Side-chain requirements for an antibody Fv against a Mucilaginibacter response regulator

A binder at this site must cover exposed aromatic and aliphatic side chains on a helix while accommodating the basic and polar groups beside them. The target is a Mucilaginibacter response regulator, possibly a single domain of it. All complexes described here are modelled, and all binding outcomes are predicted rather than measured.

Target sequence: MIANPLNVLLIDDDFLNNYISTKFIQRYFTNSNITSCLNGKIAIDLLADNKAKQPEFNYDYIFLDLNMPVMNGWEFLDQYTFLKIDPTVKSNLFLLTSSIHKDDVSKASKYPLIKEFITKPLYSEKIMEIFNVAQLSDSN

Starting Fv: VH: QVQLVQSGAEVAKPGTSVKLSCKASGYTFTRHYMQWVKQRPGQGLEWIGTIDILSDYAGYAQKFQGKATLTADKSSKTVYMHLSSLASEDSAVYYCARDDEGNLGSLEYWGQGTSVTVSS VL: DIVMTQSHLSMSTSLGDPVSITCKASQDIDKFLAWYQQKPGQSPRRLIYSASNRDIGVPDRFTGSGAGTDFTFTISSVQAEDLAVYYCQQHMNFQVTFGGGTKLEIK

Predicted complex (target, then binder):
Amino acid sequence: MIANPLNVLLIDDDFLNNYISTKFIQRYFTNSNITSCLNGKIAIDLLADNKAKQPEFNYDYIFLDLNMPVMNGWEFLDQYTFLKIDPTVKSNLFLLTSSIHKDDVSKASKYPLIKEFITKPLYSEKIMEIFNVAQLSDSN
Amino acid sequence: QVQLVQSGAEVAKPGTSVKLSCKASGYTFTRHYMQWVKQRPGQGLEWIGTIDILSDYAGYAQKFQGKATLTADKSSKTVYMHLSSLASEDSAVYYCARDDEGNLGSLEYWGQGTSVTVSS
Amino acid sequence: DIVMTQSHLSMSTSLGDPVSITCKASQDIDKFLAWYQQKPGQSPRRLIYSASNRDIGVPDRFTGSGAGTDFTFTISSVQAEDLAVYYCQQHMNFQVTFGGGTKLEIK
């Protein structure tokens, strides 16, 4: 059976965090294409370039860290919306944080594109929950 | 065809340094990690460090901190390893090996190795 | 550092016999374990990744199993060309480590 590759974007300023998340995603999805960005600016530039050059492409999942230098997660979300990167909300966007705070939860309610808060690190238990391992063939 | 071609054998005096190279071809250079592995004569394999070509992030085994430095030249598709303050225990074969993008950390392709001999 | 221990430095076997090589991790590494074969005078070659997945072109007689801390590499019927040193490698963390190697000799 041939399945479409799972396209994942990790946006986190911690290189080792992205590395570990990549390994655990690959453990459950051997046919995956994982891209990591070390800040929101790099990520937004990548997404804008994709929109211009490959408008049919979208990531299936985006994992976004809130606390990053250059462009934090909130600033990224504002640019993502303003530039209409995903106007039909084809991507499943999740927020990553070291701990979940009331102020962050309240602020996130203003962004309907956010699927869920996830406490770092992203590892097998949460990956199985999010990706529903039983759907490895992408219910196509 | 993926190829990793390493620089030729080195003979060096104690206390000097050497810079080894590993030229990659046949794949997108920036999409993979490059690891370096040491093997002394008659001994096992020992991880030195890994460099992410895209971000230039490099990390090393504790015993090679300060001994080895990994760099990459994207235009020539070449990874370099600089070994400093050479001593007799640095006499070994040094391999570069490309990480498996789909199975990070495992080593899918290996260079032919470069022999370094430290002698007075 | 995660220490990888291969309990036997060498093993002797007869052609056609099965042989198993073990590898133990000092902590849980899930299934992030690879096996390499190094024949005399050659670079290492990966045979198994993620504990049990054979690389393309690796004969079916080579298998890997295990998870967590205890791993096994098996050659179901040893052939002359299998004379080599076999290394396990944990690749769970960015800092990877190799086992000490097990030399397979043929009687």

Numbering is sequential along each chain. HC and LC mark the binder's heavy and light chains, and unprefixed residue numbers in contacts belong to the target. Initially, HC Tyr33, HC Asp52, HC Tyr57 and LC Phe94 surround Phe15, while HC Leu104 and LC Phe32 flank Lys23. Each candidate is built from and compared with the template, the best design so far.

For HC leucine 54 to glycine with HC glycine 102 to arginine, the model predicts improved binding. Neither residue at HC 54 makes steady contact. In CDR-H3, the glycine only grazes Gln26, whereas the arginine also reaches Thr30, Ser32 and Asn33. These light contacts do not establish which edit helps. Both enter the template.

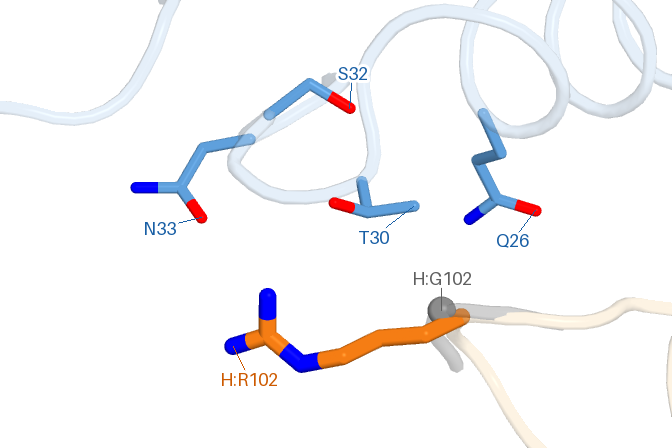
HC glycine 102 to arginine near Gln26, Thr30, Ser32 and Asn33, with the old side chain gray, the new one orange and target residues blue. The close-ups each come from a single predicted structure, whose polar contacts are dashed; the description keeps to bonds found in a majority of the models.

With HC tyrosine 33 to threonine and HC aspartate 52 to asparagine, the predicted grip loosens sharply. No reliable complex emerges. Both original residues lie against Phe15, and the tyrosine also covers Tyr19, so losing its ring is a plausible cause.

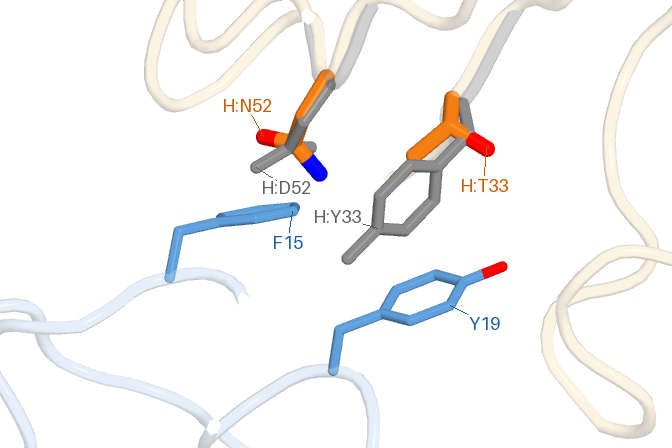
HC tyrosine 33 to threonine and HC aspartate 52 to asparagine beside Phe15 and Tyr19.

Combining HC tyrosine 57 to valine, LC lysine 31 to tryptophan, LC histidine 91 to tryptophan and LC asparagine 93 to leucine seems not to matter for predicted binding. The valine keeps Phe15 but loses Leu16, and LC Trp31 meets Arg27 as the lysine did. LC 91 retains only its backbone hydrogen bond to Lys23, while LC Leu93 adds one. Gains and losses may cancel, and the template stands.

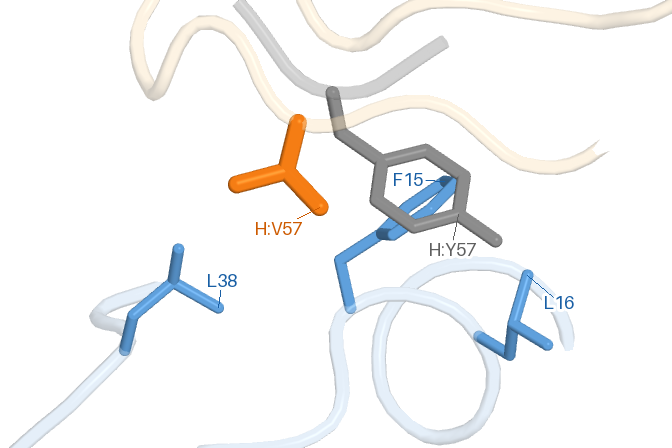
HC tyrosine 57 to valine near Phe15, Leu16 and Leu38.

If HC serine 55 to lysine and LC phenylalanine 94 to arginine are made, the binder is expected to bind worse. The lysine gains a hydrogen bond to Ser36. The arginine forms a salt bridge with Asp14, bonds to Asn17 and touches Leu16 and Ile20, but gives up the ring's packing on Phe15 and Tyr19. The new polar contacts apparently cannot repay that loss.

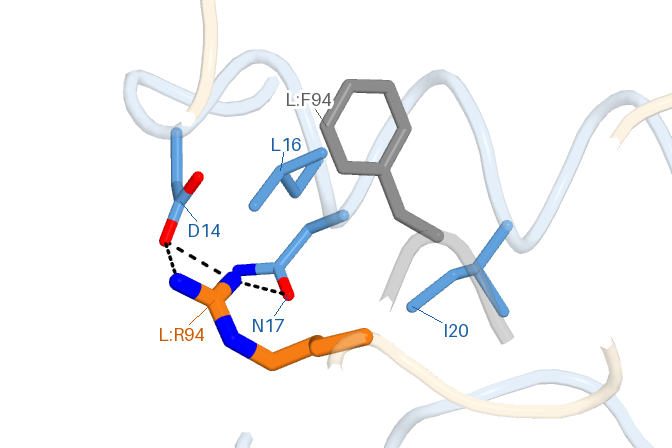
LC phenylalanine 94 to arginine with Asp14, Leu16, Asn17 and Ile20.

Applying HC aspartate 52 to tryptophan, HC tyrosine 57 to valine, HC glycine 105 to threonine and LC histidine 91 to aspartate sends computed binding far down. The model cannot place this candidate with confidence. The edits touch residues that contact Phe15, Leu16, Tyr19 and Lys23. The valine was tolerated earlier, which directs suspicion to the other edits or their combination.

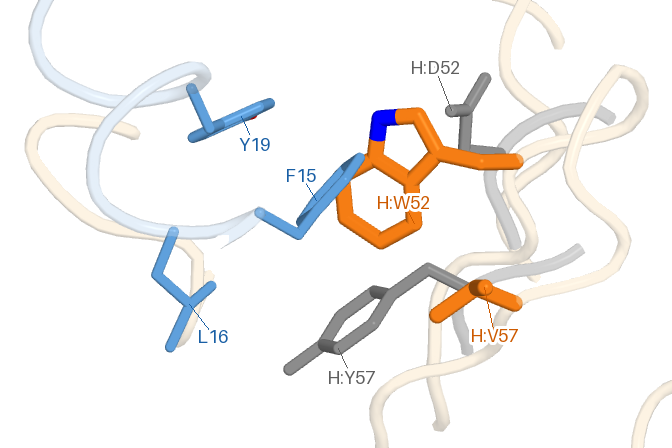
HC aspartate 52 to tryptophan and HC tyrosine 57 to valine beside Phe15, Leu16 and Tyr19.

The candidate with HC aspartate 52 to tyrosine, HC tyrosine 57 to methionine, HC leucine 104 to asparagine and LC phenylalanine 32 to glutamate is predicted to be much weaker than the template. Its pose is undetermined. In the template, HC Leu104 covers Tyr19, Thr22 and Lys23, and LC Phe32 covers Lys23, Phe24 and Arg27. Polar replacements probably serve poorly here, since even lysine and arginine offer long hydrocarbon stems for packing.

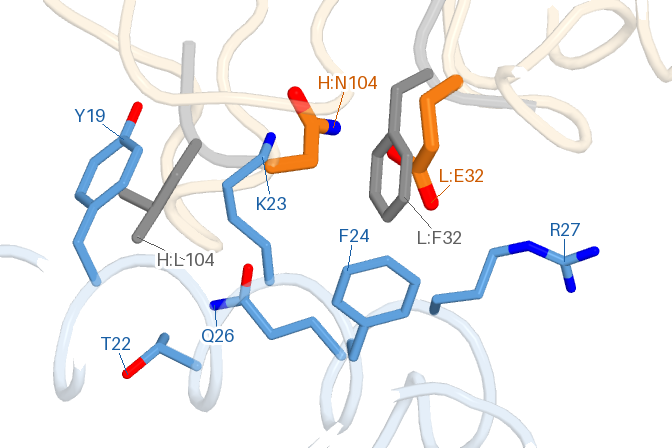
HC leucine 104 to asparagine and LC phenylalanine 32 to glutamate near Tyr19, Thr22, Lys23, Phe24 and Arg27.

For HC tyrosine 33 to valine with HC glycine 105 to alanine, the model gives impaired binding. The valine still meets Tyr19 but not Phe15, and the alanine lacks the glycine's backbone hydrogen bond to Tyr19. The binder shifts, bringing HC Arg31 close to the like charge of Lys23. Either a smaller side chain at HC 33 or an added methyl at HC 105 could drive the movement.

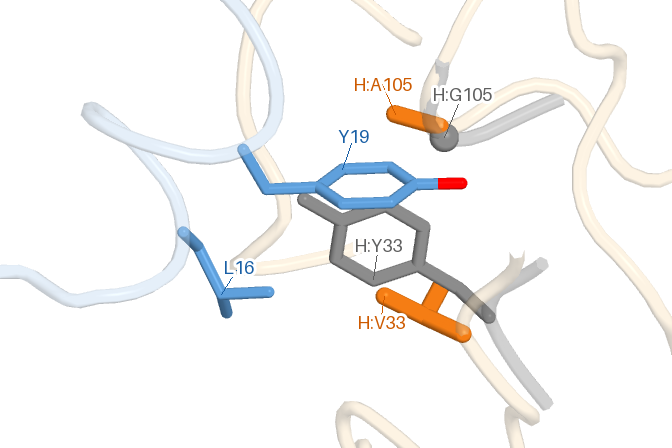
HC tyrosine 33 to valine and HC glycine 105 to alanine near Leu16 and Tyr19.

With LC phenylalanine 32 to tyrosine and LC phenylalanine 94 to valine, the modelled grip loosens greatly. The tyrosine keeps Arg27 but loses Lys23 and Phe24, and the valine trades Phe15 for Ile20. The pose moves, and the salt bridge from LC Asp30 to Arg27 breaks. Shape evidently matters as well as hydrophobicity.

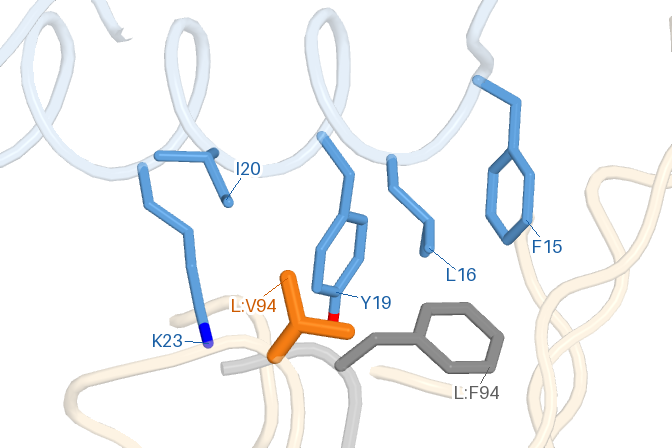
LC phenylalanine 94 to valine among Phe15, Leu16, Tyr19, Ile20 and Lys23.

HC aspartate 52 to phenylalanine with HC tyrosine 57 to leucine appears to make little difference to predicted binding. Both new CDR-H2 residues rest on Phe15, although HC 57 loses Leu16. A ring therefore fits at HC 52, without evident benefit in this pairing. Neither edit is kept.

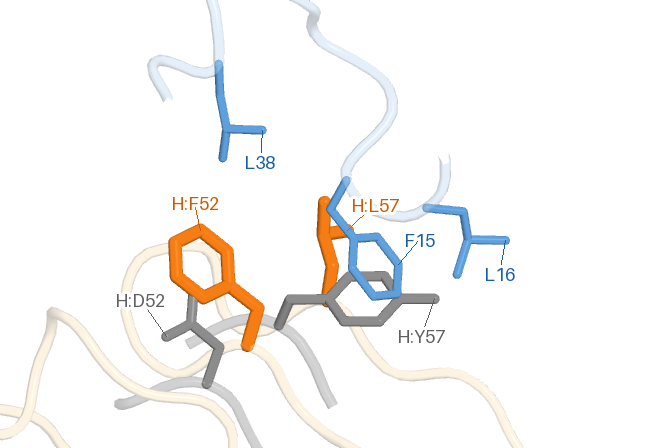
HC aspartate 52 to phenylalanine and HC tyrosine 57 to leucine near Phe15, Leu16 and Leu38.

Given HC tyrosine 57 to glutamate and HC arginine 102 to glutamine, the binder is expected to bind worse. The glutamate loses Leu16 and sets a charge against nonpolar Phe15, while the shorter glutamine no longer reaches Asn33. Since valine and leucine also lose Leu16 in tolerated candidates, the charge or the missing arginine is the likelier cause.

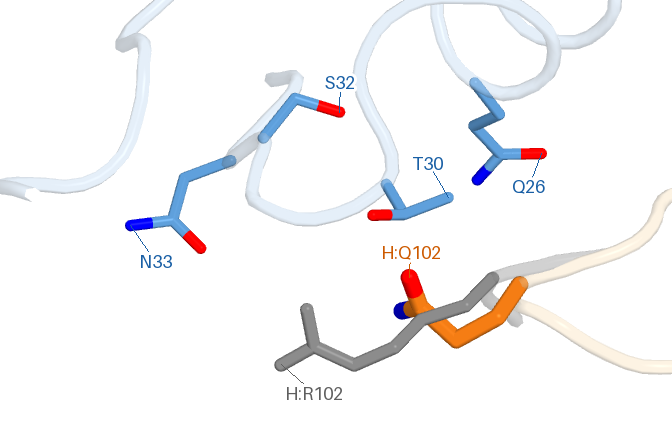
HC arginine 102 to glutamine near Gln26, Thr30, Ser32 and Asn33.

Applying HC arginine 31 to phenylalanine, HC aspartate 52 to tyrosine, HC aspartate 56 to tryptophan and LC asparagine 93 to aspartate raises computed binding. Where the arginine had no steady partner, HC Phe31 in CDR-H1 packs against Thr35, Ile42 and Leu46. HC Tyr52 keeps Phe15 and bonds to the Ser36 backbone, using a hydroxyl that phenylalanine lacks. HC Ser55 now engages Leu38, and HC Arg102 bonds to Asn31. HC Trp56 makes no steady contact, and LC Asp93 only brushes Tyr19. The wider footprint probably explains the gain, and suggests that the tyrosine alone did not cause the earlier loss. All four edits enter the template.

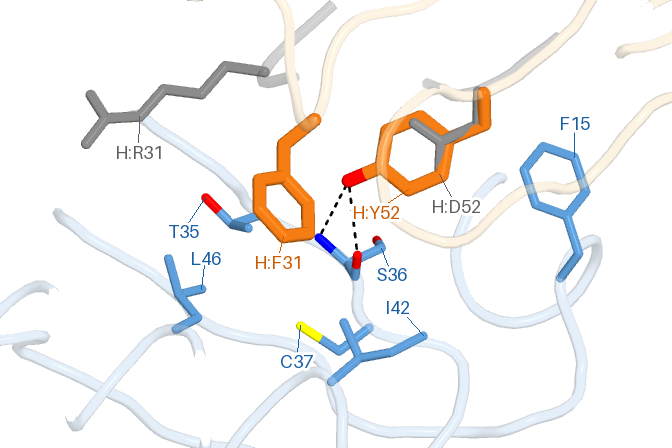
HC arginine 31 to phenylalanine and HC aspartate 52 to tyrosine with Phe15, Thr35, Ser36, Ile42 and Leu46.

HC phenylalanine 31 to serine with HC arginine 102 to asparagine is predicted to weaken binding relative to the new template. The serine abandons the patch around Ile42. The asparagine merely grazes Gln26, losing the arginine's hydrogen bonds to Asn31, Asn33 and the Ser32 backbone. CDR-H2 also loses its bonds to Ser36 and Leu38, suggesting that these contacts support one another.

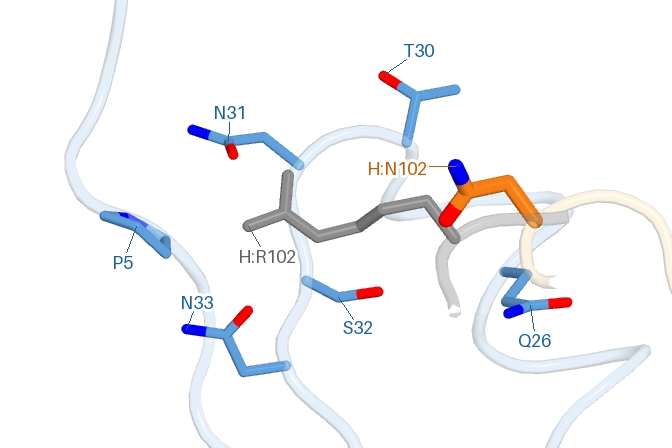
HC arginine 102 to asparagine near Gln26, Asn31, Ser32 and Asn33.

For HC tyrosine 33 to aspartate with LC phenylalanine 94 to tyrosine, the model predicts severely impaired binding. No dependable pose is found. Both original rings cover Phe15 and Tyr19, where a carboxylate or an extra hydroxyl might be buried without a partner.

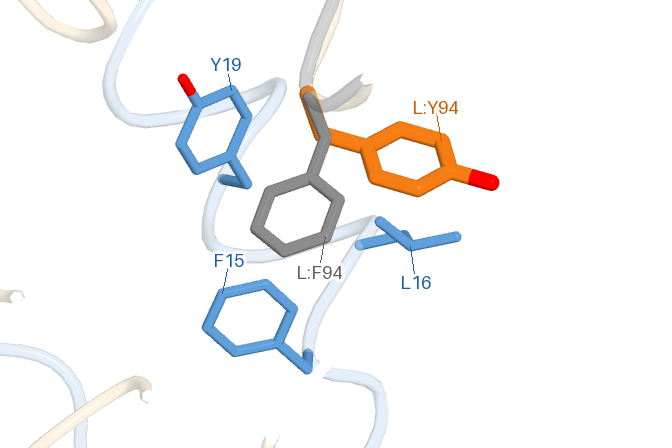
LC phenylalanine 94 to tyrosine beside Phe15, Leu16 and Tyr19.

With HC leucine 104 to isoleucine and LC aspartate 30 to leucine, the predicted grip tightens. The isoleucine preserves the backbone hydrogen bonds to Lys23 and Gln26 and extends packing from Tyr19 and Thr22 to both those residues, perhaps because its branching fits the helix better. LC Leu30 gives up the salt bridge but still lies against Arg27, so that charge pair appears dispensable. Both edits enter the template.

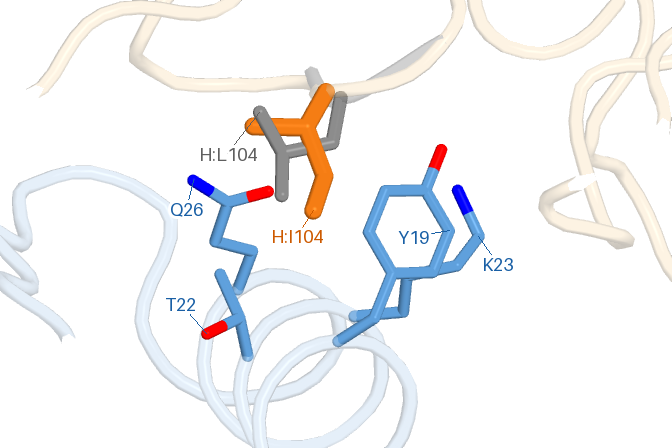
HC leucine 104 to isoleucine with Tyr19, Thr22, Lys23 and Gln26.

HC tyrosine 52 to threonine with HC serine 55 to aspartate seems very damaging to modelled binding. The new residues still touch Phe15 and Leu38, respectively, but the hydrogen bonds to the Ser36 and Leu38 backbone disappear. The threonine is probably too short, and aspartate cannot donate a hydrogen bond as serine does. HC Phe31 also loses Thr35, Cys37 and Ile42.

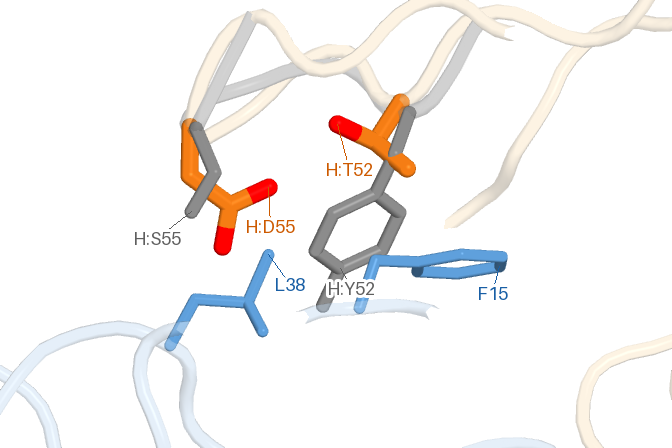
HC tyrosine 52 to threonine and HC serine 55 to aspartate near Phe15 and Leu38.

If HC glycine 54 to glutamate and LC leucine 30 to isoleucine are made, the binder is expected to bind worse. The isoleucine retains the Arg27 contact. The glutamate presses on Ile42, which the glycine hardly touched, while HC Phe31 loses Cys37 and Ile42 and HC Ser55 loses its bond to Ser36. The added charged side chain may crowd out better contacts.

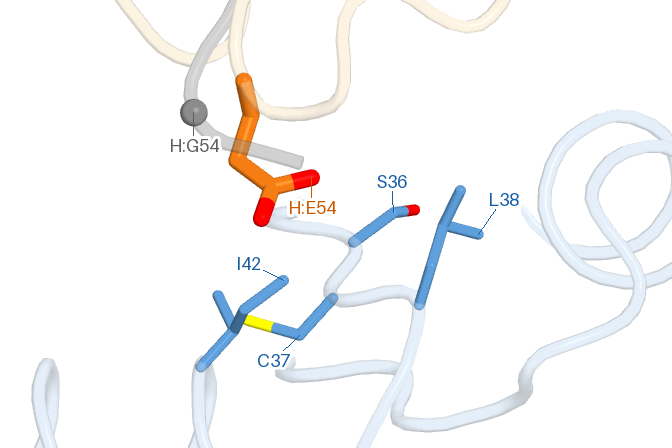
HC glycine 54 to glutamate near Ser36, Cys37, Leu38 and Ile42.

The best design overall carries HC Phe31, Tyr52, Gly54, Trp56, Arg102 and Ile104 with LC Leu30 and Asp93. Its interface is confidently modelled, and it is predicted to bind far better than the starting Fv.

Final Fv: VH: QVQLVQSGAEVAKPGTSVKLSCKASGYTFTFHYMQWVKQRPGQGLEWIGTIYIGSWYAGYAQKFQGKATLTADKSSKTVYMHLSSLASEDSAVYYCARDDERNIGSLEYWGQGTSVTVSS VL: DIVMTQSHLSMSTSLGDPVSITCKASQDILKFLAWYQQKPGQSPRRLIYSASNRDIGVPDRFTGSGAGTDFTFTISSVQAEDLAVYYCQQHMDFQVTFGGGTKLEIK

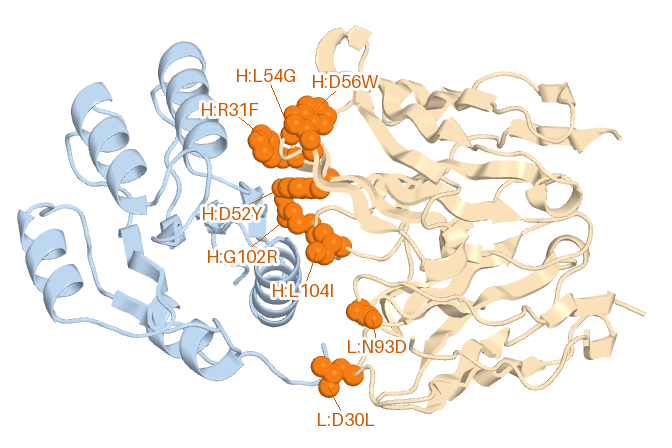
The final complex, with the target pale blue, the binder pale orange and side chains that differ from the start as orange spheres.

Although no edit is tested alone, the predictions favor aromatic cover for the target's Phe15 and Tyr19 from HC Tyr33 and LC Phe94, with more latitude among uncharged, hydrophobic residues at HC 57. Further along the helix they favor nonpolar packing from HC Ile104, LC Phe32 and LC Leu30, even against Lys23 and Arg27. Beyond it, they favor phenylalanine at HC 31 for Ile42 and Leu46, hydroxyls at HC 52 and 55 for the backbone of Ser36 and Leu38, and a long arginine at HC 102 for Asn31 through Asn33. Glycine at HC 54 appears to leave the necessary room. The changes to avoid are shrinking or polarizing the rings around Phe15 and Tyr19, putting acidic residues against hydrophobic patches, shortening HC Arg102 and adding bulk at HC 105.